Variants of a minibinder against mitochondrial ribosomal protein mL49

The target is large ribosomal subunit protein mL49 from Schizosaccharomyces pombe.

Target sequence: STIASESLRFHVSRTPSKNLPVYLDYKQRGTKILTLIRKIHGDSNALRLRLISTLKMSPKDVYVNKLTNQVVLKGNHIVTVREWLQDQGF

Starting binder sequence: SKKLIILILQQLKDEILETGEVKVEEVKSAVKFLEDAVKAEKGNRKKYMKYYNLIKKEYELAKKEPKKRKIYGKRILKIVKEMLKAARQ

The predicted pose of the binder on its target:
């Protein structure tokens, strides 16, 4: 994977198929969409904060799932987040 | 859109490739998202729905026959590959 900028405290690995690991999922009962960033190494909260800042999202809409170490965005942001990760050098 | 269909297909492919089989609960969301994306697609909807129906059939068989999840996984991957080609043209 590409080395991110010198100030980043996290890395996102690509899948074996060389895809960025950004997935859609449903919240319980299937009515609300989540966007998940997987394969995060290092500080997942730093990734969360950078997303909030650069994409101008509400802090309430982006969180870290401590059980999975995934960053979760409320809503369908799969296109935006994938493009954002590419722009960050991943 | 076609971009969304492609990304969901990549998700489904990655989920199956990670384990070599259809783990029904792990791929459930991707199958549902694919259905929604195909139904929302304005162009070539009939073609994409045909591929979706083939994928759905294999997914439902994997639910009924857990011992054959590797076989159904290989079948789904083949259909996903063809659907990706169609979407990327």
């Amino acid at each position: 994977s590409t080395i991110a900028s010198e100030s980043l405290r996290f890395h996102v690995s690509r899948t074996p198929s060389k895809n960025l690991p950004v997935y859609l999922d449903y919240k319980q009962r299937g009515t609300k969409i989540l966007t998940l960033i997987r394969k995060i190494h290092g500080d997942s909260n730093a990734l969360r904060l950078r997303l909030i800042s650069t994409l101008k999202m509400s802090p309430k809409d982006v969180y870290v799932n401590k059980l999975t170490n995934q960053v979760v965005l409320k809503g369908n942001h799969i296109v935006t987040v994938r493009e954002w990760l590419q722009d960050q050098g991943f | 859109s076609k971009k969304l269909i492609i990304l969901i297909l990549q998700q489904l492919k990655d989920e199956i490739l990670e384990t070599g089989e259809v783990k029904v609960e792990e791929v459930k969301s991707a199958v549902k998202f694919l259905e929604d994306a195909v139904k929302a697609e304005k162009g070539n909807r009939k073609k994409y729905m045909k591929y979706y129906n083939l994928i759905k059939k294999e997914y439902e068989l994997a639910k009924k026959e857990p011992k054959k999840r590797k076989i159904y996984g290989k079948r789904i991957l083949k259909i996903v590959k063809e659907m990706l080609k169609a979407a990327r043209q």

All structures and binding changes described here are computational predictions, not experimental observations.

1. The predicted binding outcome for Q11->F, with the starting binder as the baseline, is a large loss. In the baseline, Q11 on the binder's first helix rests against target Y23 and forms a hydrogen bond to the backbone of target L24, both in a strand. With phenylalanine there, the binder cannot be placed on the target with confidence. An aromatic ring has no way to replace the amide's hydrogen bond and needs more room, either of which could account for the loss. The baseline keeps Q11.

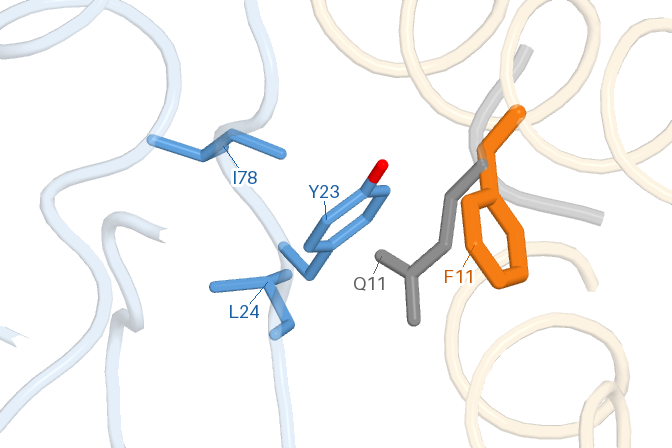
Q11->F is shown with the old side chain in gray, the new one in orange, and target residues Y23, L24 and I78 in blue. Throughout, dashed lines are the polar contacts of just the one model drawn; only those that persist from model to model count as bonds in the text.

2. As for Q10->H, the binder is predicted to end up binding about as well as before. Q10, also on the first helix, lies against N19 in a target loop. Histidine keeps that contact and adds a hydrogen bond to N19, but binder D14 loses its hydrogen bond to target T15. The gain and the loss may roughly cancel, and the mutation is not carried forward.

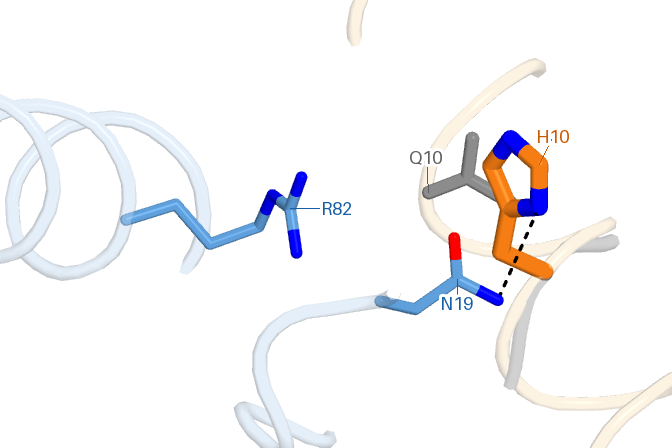
Q10->H is shown with target residues N19 and R82.

3. If K13->Q is made, binding to the target is expected to improve. The lysine, on the first helix, only grazes target S17, whereas glutamine forms a hydrogen bond to target N19. The neighbouring binder residue D14 also comes to pack against N19. A shorter, neutral amide that can both donate and accept hydrogen bonds seems to suit this polar loop better than a long, charged side chain. This design becomes the baseline.

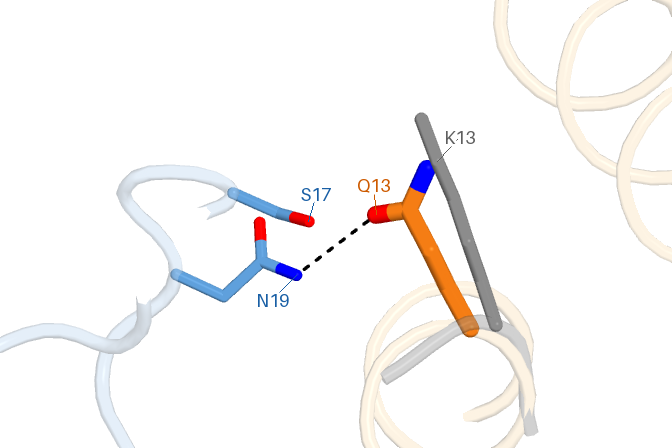
K13->Q is shown with target residues S17 and N19.

4. The K32->W variant's predicted affinity stays roughly level with the baseline. K32, on the binder's second helix, already lies against Y26 in a target strand. Tryptophan keeps that contact and also reaches target G30, without evident benefit. The hydrocarbon part of the lysine may already supply most of the useful packing against the tyrosine ring. The baseline retains K32.

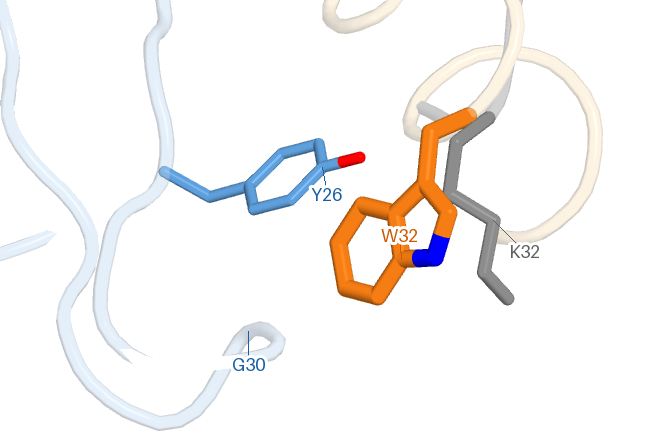
K32->W is shown with target residues Y26 and G30.

5. For F33->L, computed binding to the target is about steady. F33, on the second helix, covers target L24, D25, Y26 and I33, and the smaller leucine keeps all of these but D25. Elsewhere, binder D14 gains hydrogen bonds to target S17, including its backbone, and binder E15 meets target Y23. In exchange, binder K3 loses its salt bridge with target E83, and target N19 loses its hydrogen bond with binder Q13 and its packing with D14. Leucine appears to be an adequate hydrophobic substitute, but the rearrangement brings no net advantage, so F33 stays.

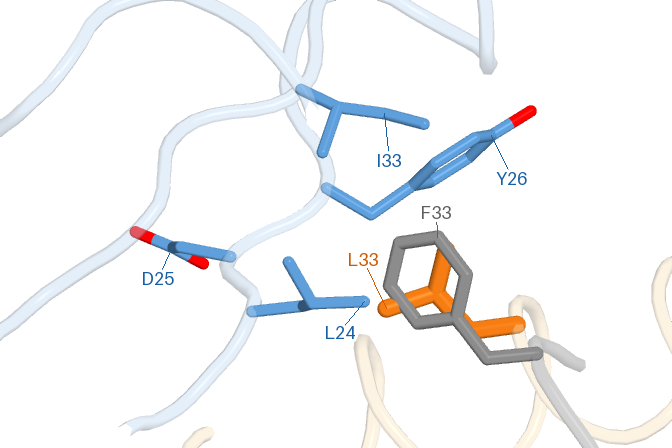
F33->L is shown with target residues L24, D25, Y26 and I33.

6. For L7->M, Q11->F and F33->Y together, the predicted outcome against the baseline is a large loss. Before the mutations, binder L7 on the first helix sits against target I78, V79 and R82, binder Q11 bonds to the backbone of target L24, and binder F33 covers the target's strand surface. Afterwards, no reliable bound arrangement emerges. Q11->F had the same effect alone in design 1 and could explain this result, so nothing can be concluded about the methionine or the tyrosine individually. None of the mutations is kept.

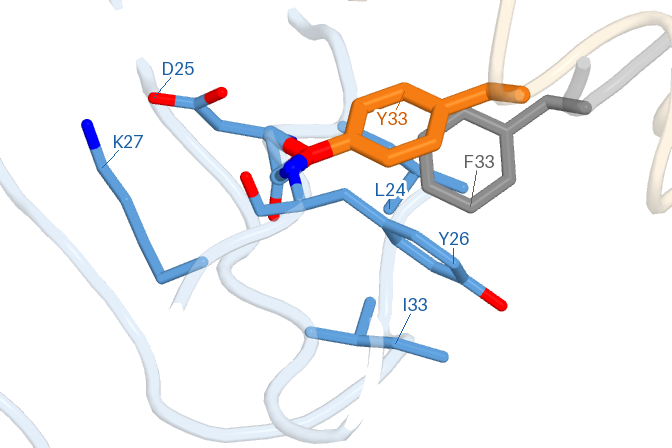
F33->Y is shown with target residues L24, D25, Y26, K27 and I33.

7. With D36->Q, G43->K and L54->K, the binder ends up binding better in the prediction. D36, on the second helix, scarcely reaches target Y26, while the longer glutamine forms a hydrogen bond to it. Binder position 43, in a loop, and position 54, on the third helix, make no persistent contact with the target before or after mutation. The new hydrogen bond is the most visible explanation, but the mutations also make the binder more positively charged, and their contributions cannot be separated. All three join K13->Q in the new baseline.

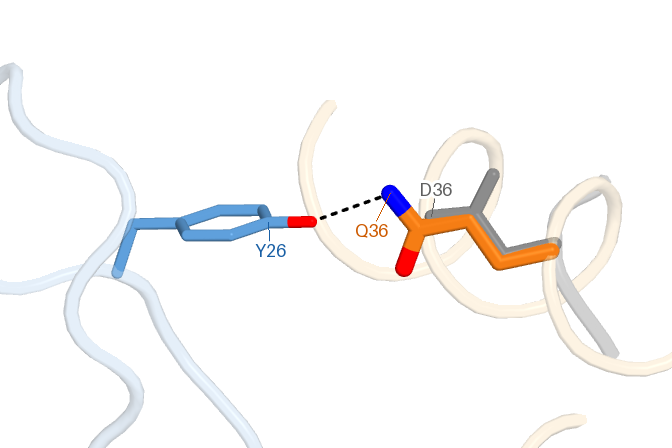
D36->Q is shown with target residue Y26.

8. If Q11->F is made in this updated baseline, binding is expected to be severely compromised. Binder Q11 still lies against target Y23 and bonds to the backbone of target L24, and its replacement again leaves the binder without a dependable placement. The hydrogen bonds now made by binder Q13 and Q36 evidently cannot compensate, which suggests that Q11 helps to position the helix against the target strand. The baseline is unchanged.

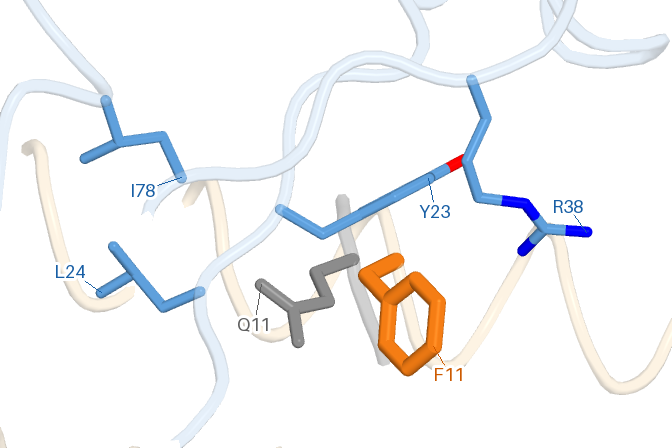
Q11->F is shown with target residues Y23, L24, R38 and I78.

9. The L7->E variant's predicted affinity sinks far below the baseline. Like leucine, glutamate contacts I78, V79 and R82 on a target helix, and it adds a salt bridge and a backbone hydrogen bond with R82. Binder K3 and L4 gain packing against target V79, and binder Q10 against R82, although a salt bridge between binder E18 and target R38 is lost. These mostly added contacts do not by themselves explain so large a drop. A plausible cause is the cost of removing water from a carboxylate placed beside the hydrophobic I78 and V79. The mutation is discarded.

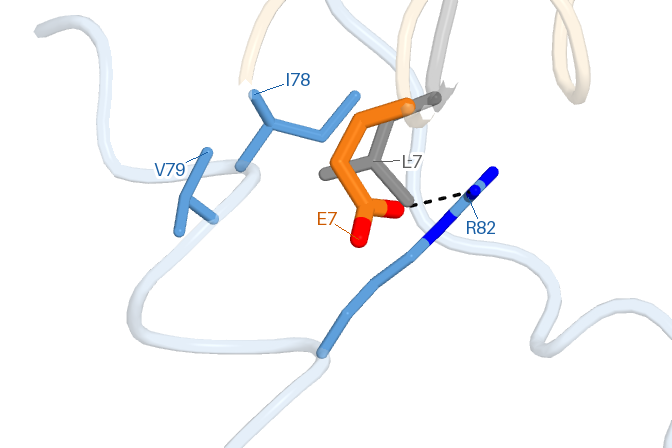
L7->E is shown with target residues I78, V79 and R82.

10. For L4->R, modelled binding to the target is lower. L4, near the start of the first helix, makes only glancing contact with target L24 and I78, and arginine likewise only brushes target N76, I78 and V79. Binder K3 gains packing against target V79, while the salt bridge from binder E18 to target R38 again disappears. The arginine finds no acidic partner, so the loss may reflect another charge brought close to the same hydrophobic patch. L4 is retained.

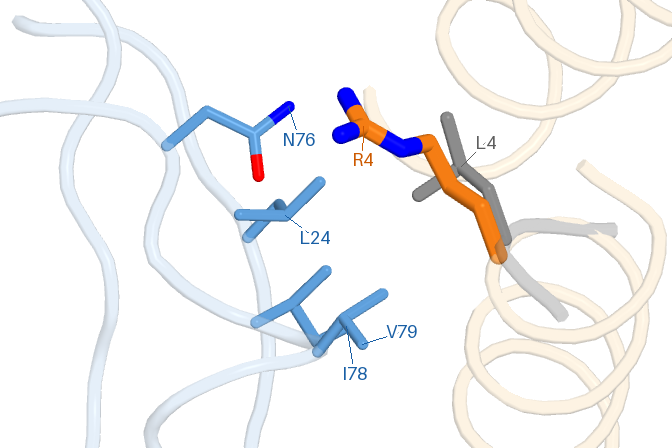
L4->R is shown with target residues L24, N76, I78 and V79.

11. The computed binding outcome for L4->V, D14->N and S29->Y, relative to the baseline, is a large loss. In the baseline, binder D14 packs against and hydrogen-bonds to target T15, N19 and Y23, and S29 on the second helix bonds to target D25. The variant docks differently. Its N14 has no lasting target contact, V4 just reaches target D43, and Y29 lies against target H11 and H41, with a hydrogen bond to H11. Disruption of the D14 network or the bulk of the tyrosine could each disfavour the original arrangement, but no single mutation can be assigned the blame. None is carried forward.

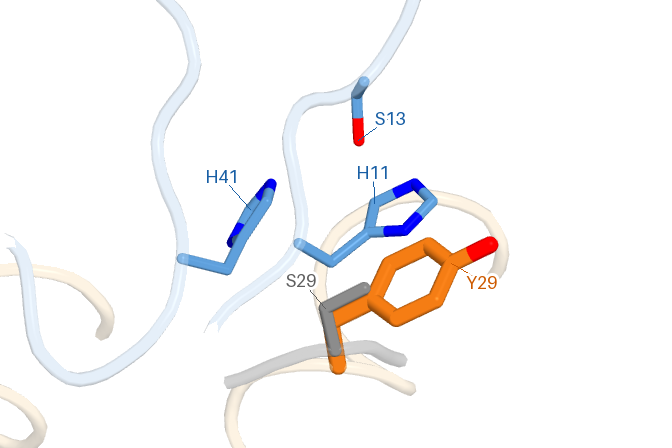
S29->Y is shown with target residues H11, S13 and H41, with the old binder superimposed on the new pose.

12. As for K32->F, the binder is expected to bind about as well as the baseline. Phenylalanine rests against target Y26 as lysine does, so a second aromatic replacement here offers no advantage. Binder Q36 loses its hydrogen bond to Y26, and binder E18 its salt bridge with target R38. Unless the ring compensates for them, neither interaction is decisive, and loss of that salt bridge is unlikely to be the whole explanation for designs 9 and 10. K32 stays.

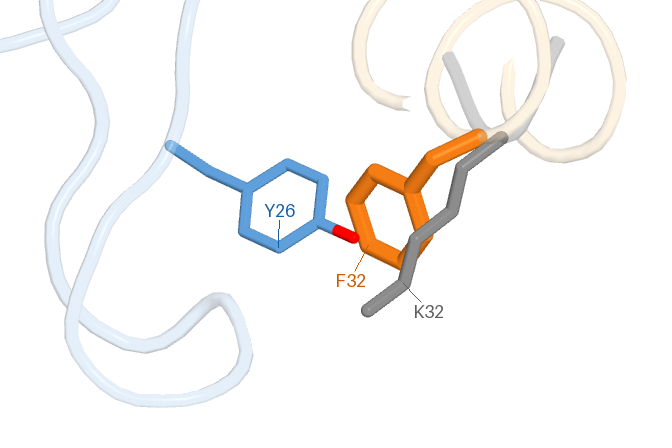
K32->F is shown with target residue Y26.

13. If L7->A is made, binding is predicted to improve. Alanine keeps the contacts with target I78 and R82 but gives up V79, against which binder K3 and L4 now pack. A smaller side chain may let the first helix settle more comfortably on the target helix. The same neighbouring contacts appeared with L7->E, so they are not sufficient, and the advantage of alanine probably lies in being both small and nonpolar. This design becomes the baseline.

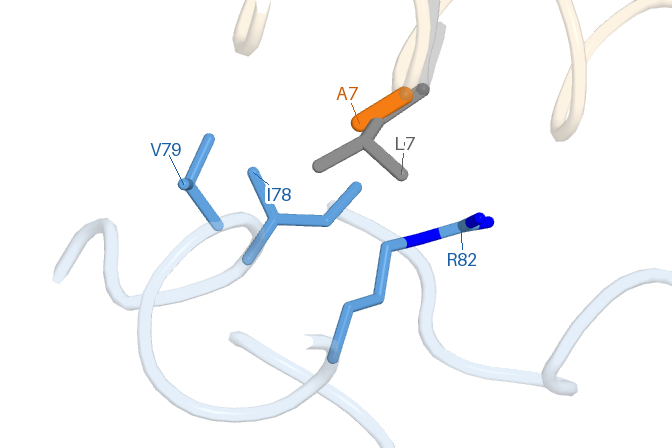
L7->A is shown with target residues I78, V79 and R82.

14. The D14->W variant's computed affinity falls far below the baseline. Tryptophan spreads across target T15, N19, L20, P21, V22 and Y23, and binder Q11 gains contact with target L24. However, of the aspartate's hydrogen bonds to T15, N19 and Y23, only that to T15 remains. The bonds from binder Q13 to target N19 and from binder Q36 to target Y26 are also lost. This site appears to need a compact hydrogen-bond acceptor more than a broad hydrophobic surface. D14 is retained.

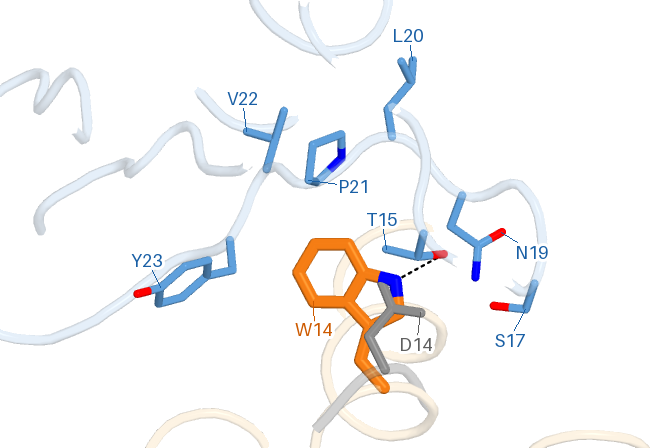
D14->W is shown with target residues T15, S17 and N19 through Y23.

15. For Q10->D, predicted binding is essentially steady. In the current baseline, binder Q10 lies against target N19 and forms a hydrogen bond to target R82. Aspartate keeps the N19 contact and pairs with R82 through a salt bridge. The added attraction may be offset by the cost of partly desolvating the charges, leaving it worth about as much as the neutral bond. The mutation is not adopted.

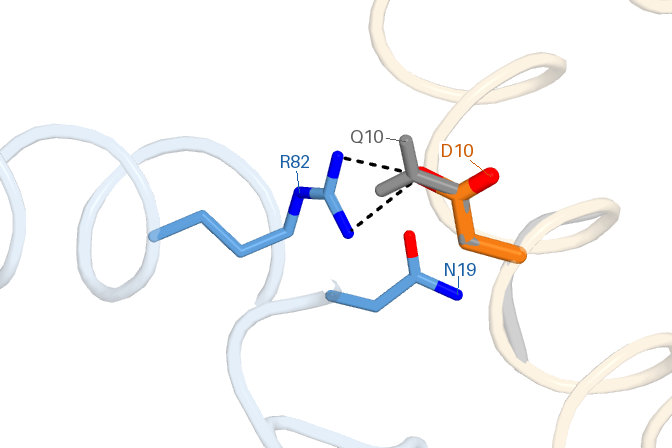
Q10->D is shown with target residues N19 and R82.

16. The predicted outcome for Q10->E, compared with the baseline, is no appreciable change. Glutamate also preserves the contact with target N19 and replaces the hydrogen bond to target R82 with a salt bridge. Binder Q11 gains packing against target L24, while binder Q36 loses its bond to target Y26. Since both acids behave alike, reach does not seem to have limited the aspartate. The baseline keeps Q10.

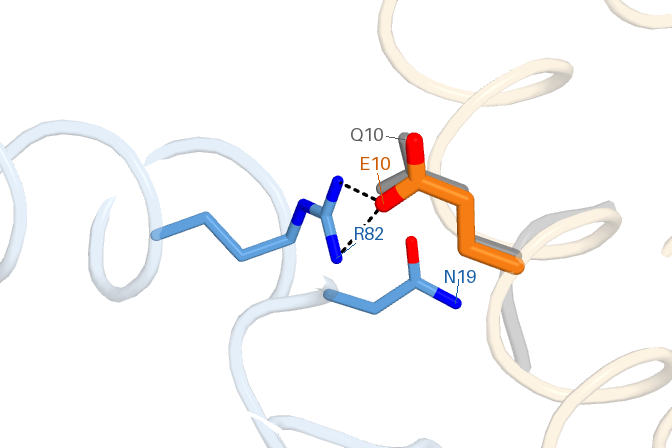
Q10->E is shown with target residues N19 and R82.

The best design overall is design 13, which carries L7->A, K13->Q, D36->Q, G43->K and L54->K. It is predicted to bind far better than the starting binder, and its interface is modelled with confidence.

Final binder sequence: SKKLIIAILQQLQDEILETGEVKVEEVKSAVKFLEQAVKAEKKNRKKYMKYYNKIKKEYELAKKEPKKRKIYGKRILKIVKEMLKAARQ

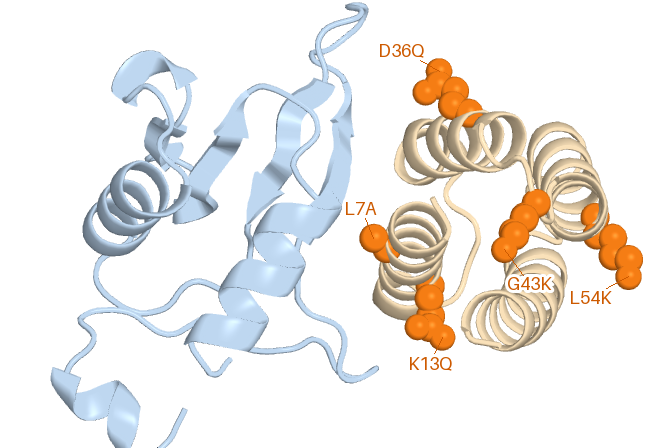
The whole final complex is shown with the target in pale blue, the binder in pale orange, and the side chains that differ from the start as orange spheres.

Against this target, the predictions favour a first helix with well-fitted polar side chains at its centre. Binder Q11 bonds to the backbone of target L24, D14 to target T15, N19 and Y23, and Q13 to target N19. Toward the start of that helix, they favour a small nonpolar residue at position 7 and leucine over arginine at position 4, facing target I78 and V79. Salt bridges from binder K3 to target E83 and from binder E18 to target R38 flank this region, though each is absent from a variant with little change in predicted binding.

On the second helix, a hydrophobic residue at position 33, either phenylalanine or leucine, covers target L24, Y26 and I33. Binder S29 and Q36 add hydrogen bonds to target D25 and Y26 respectively, although the benefit of Q36 is seen only together with K43 and K54. Binder position 10 accepts glutamine, histidine or either acid, and position 32 gains nothing from an aromatic ring. The changes to avoid, on these predictions, are bulky aromatics at binder positions 11 and 14 and charged side chains at positions 4 and 7, even where they add contacts.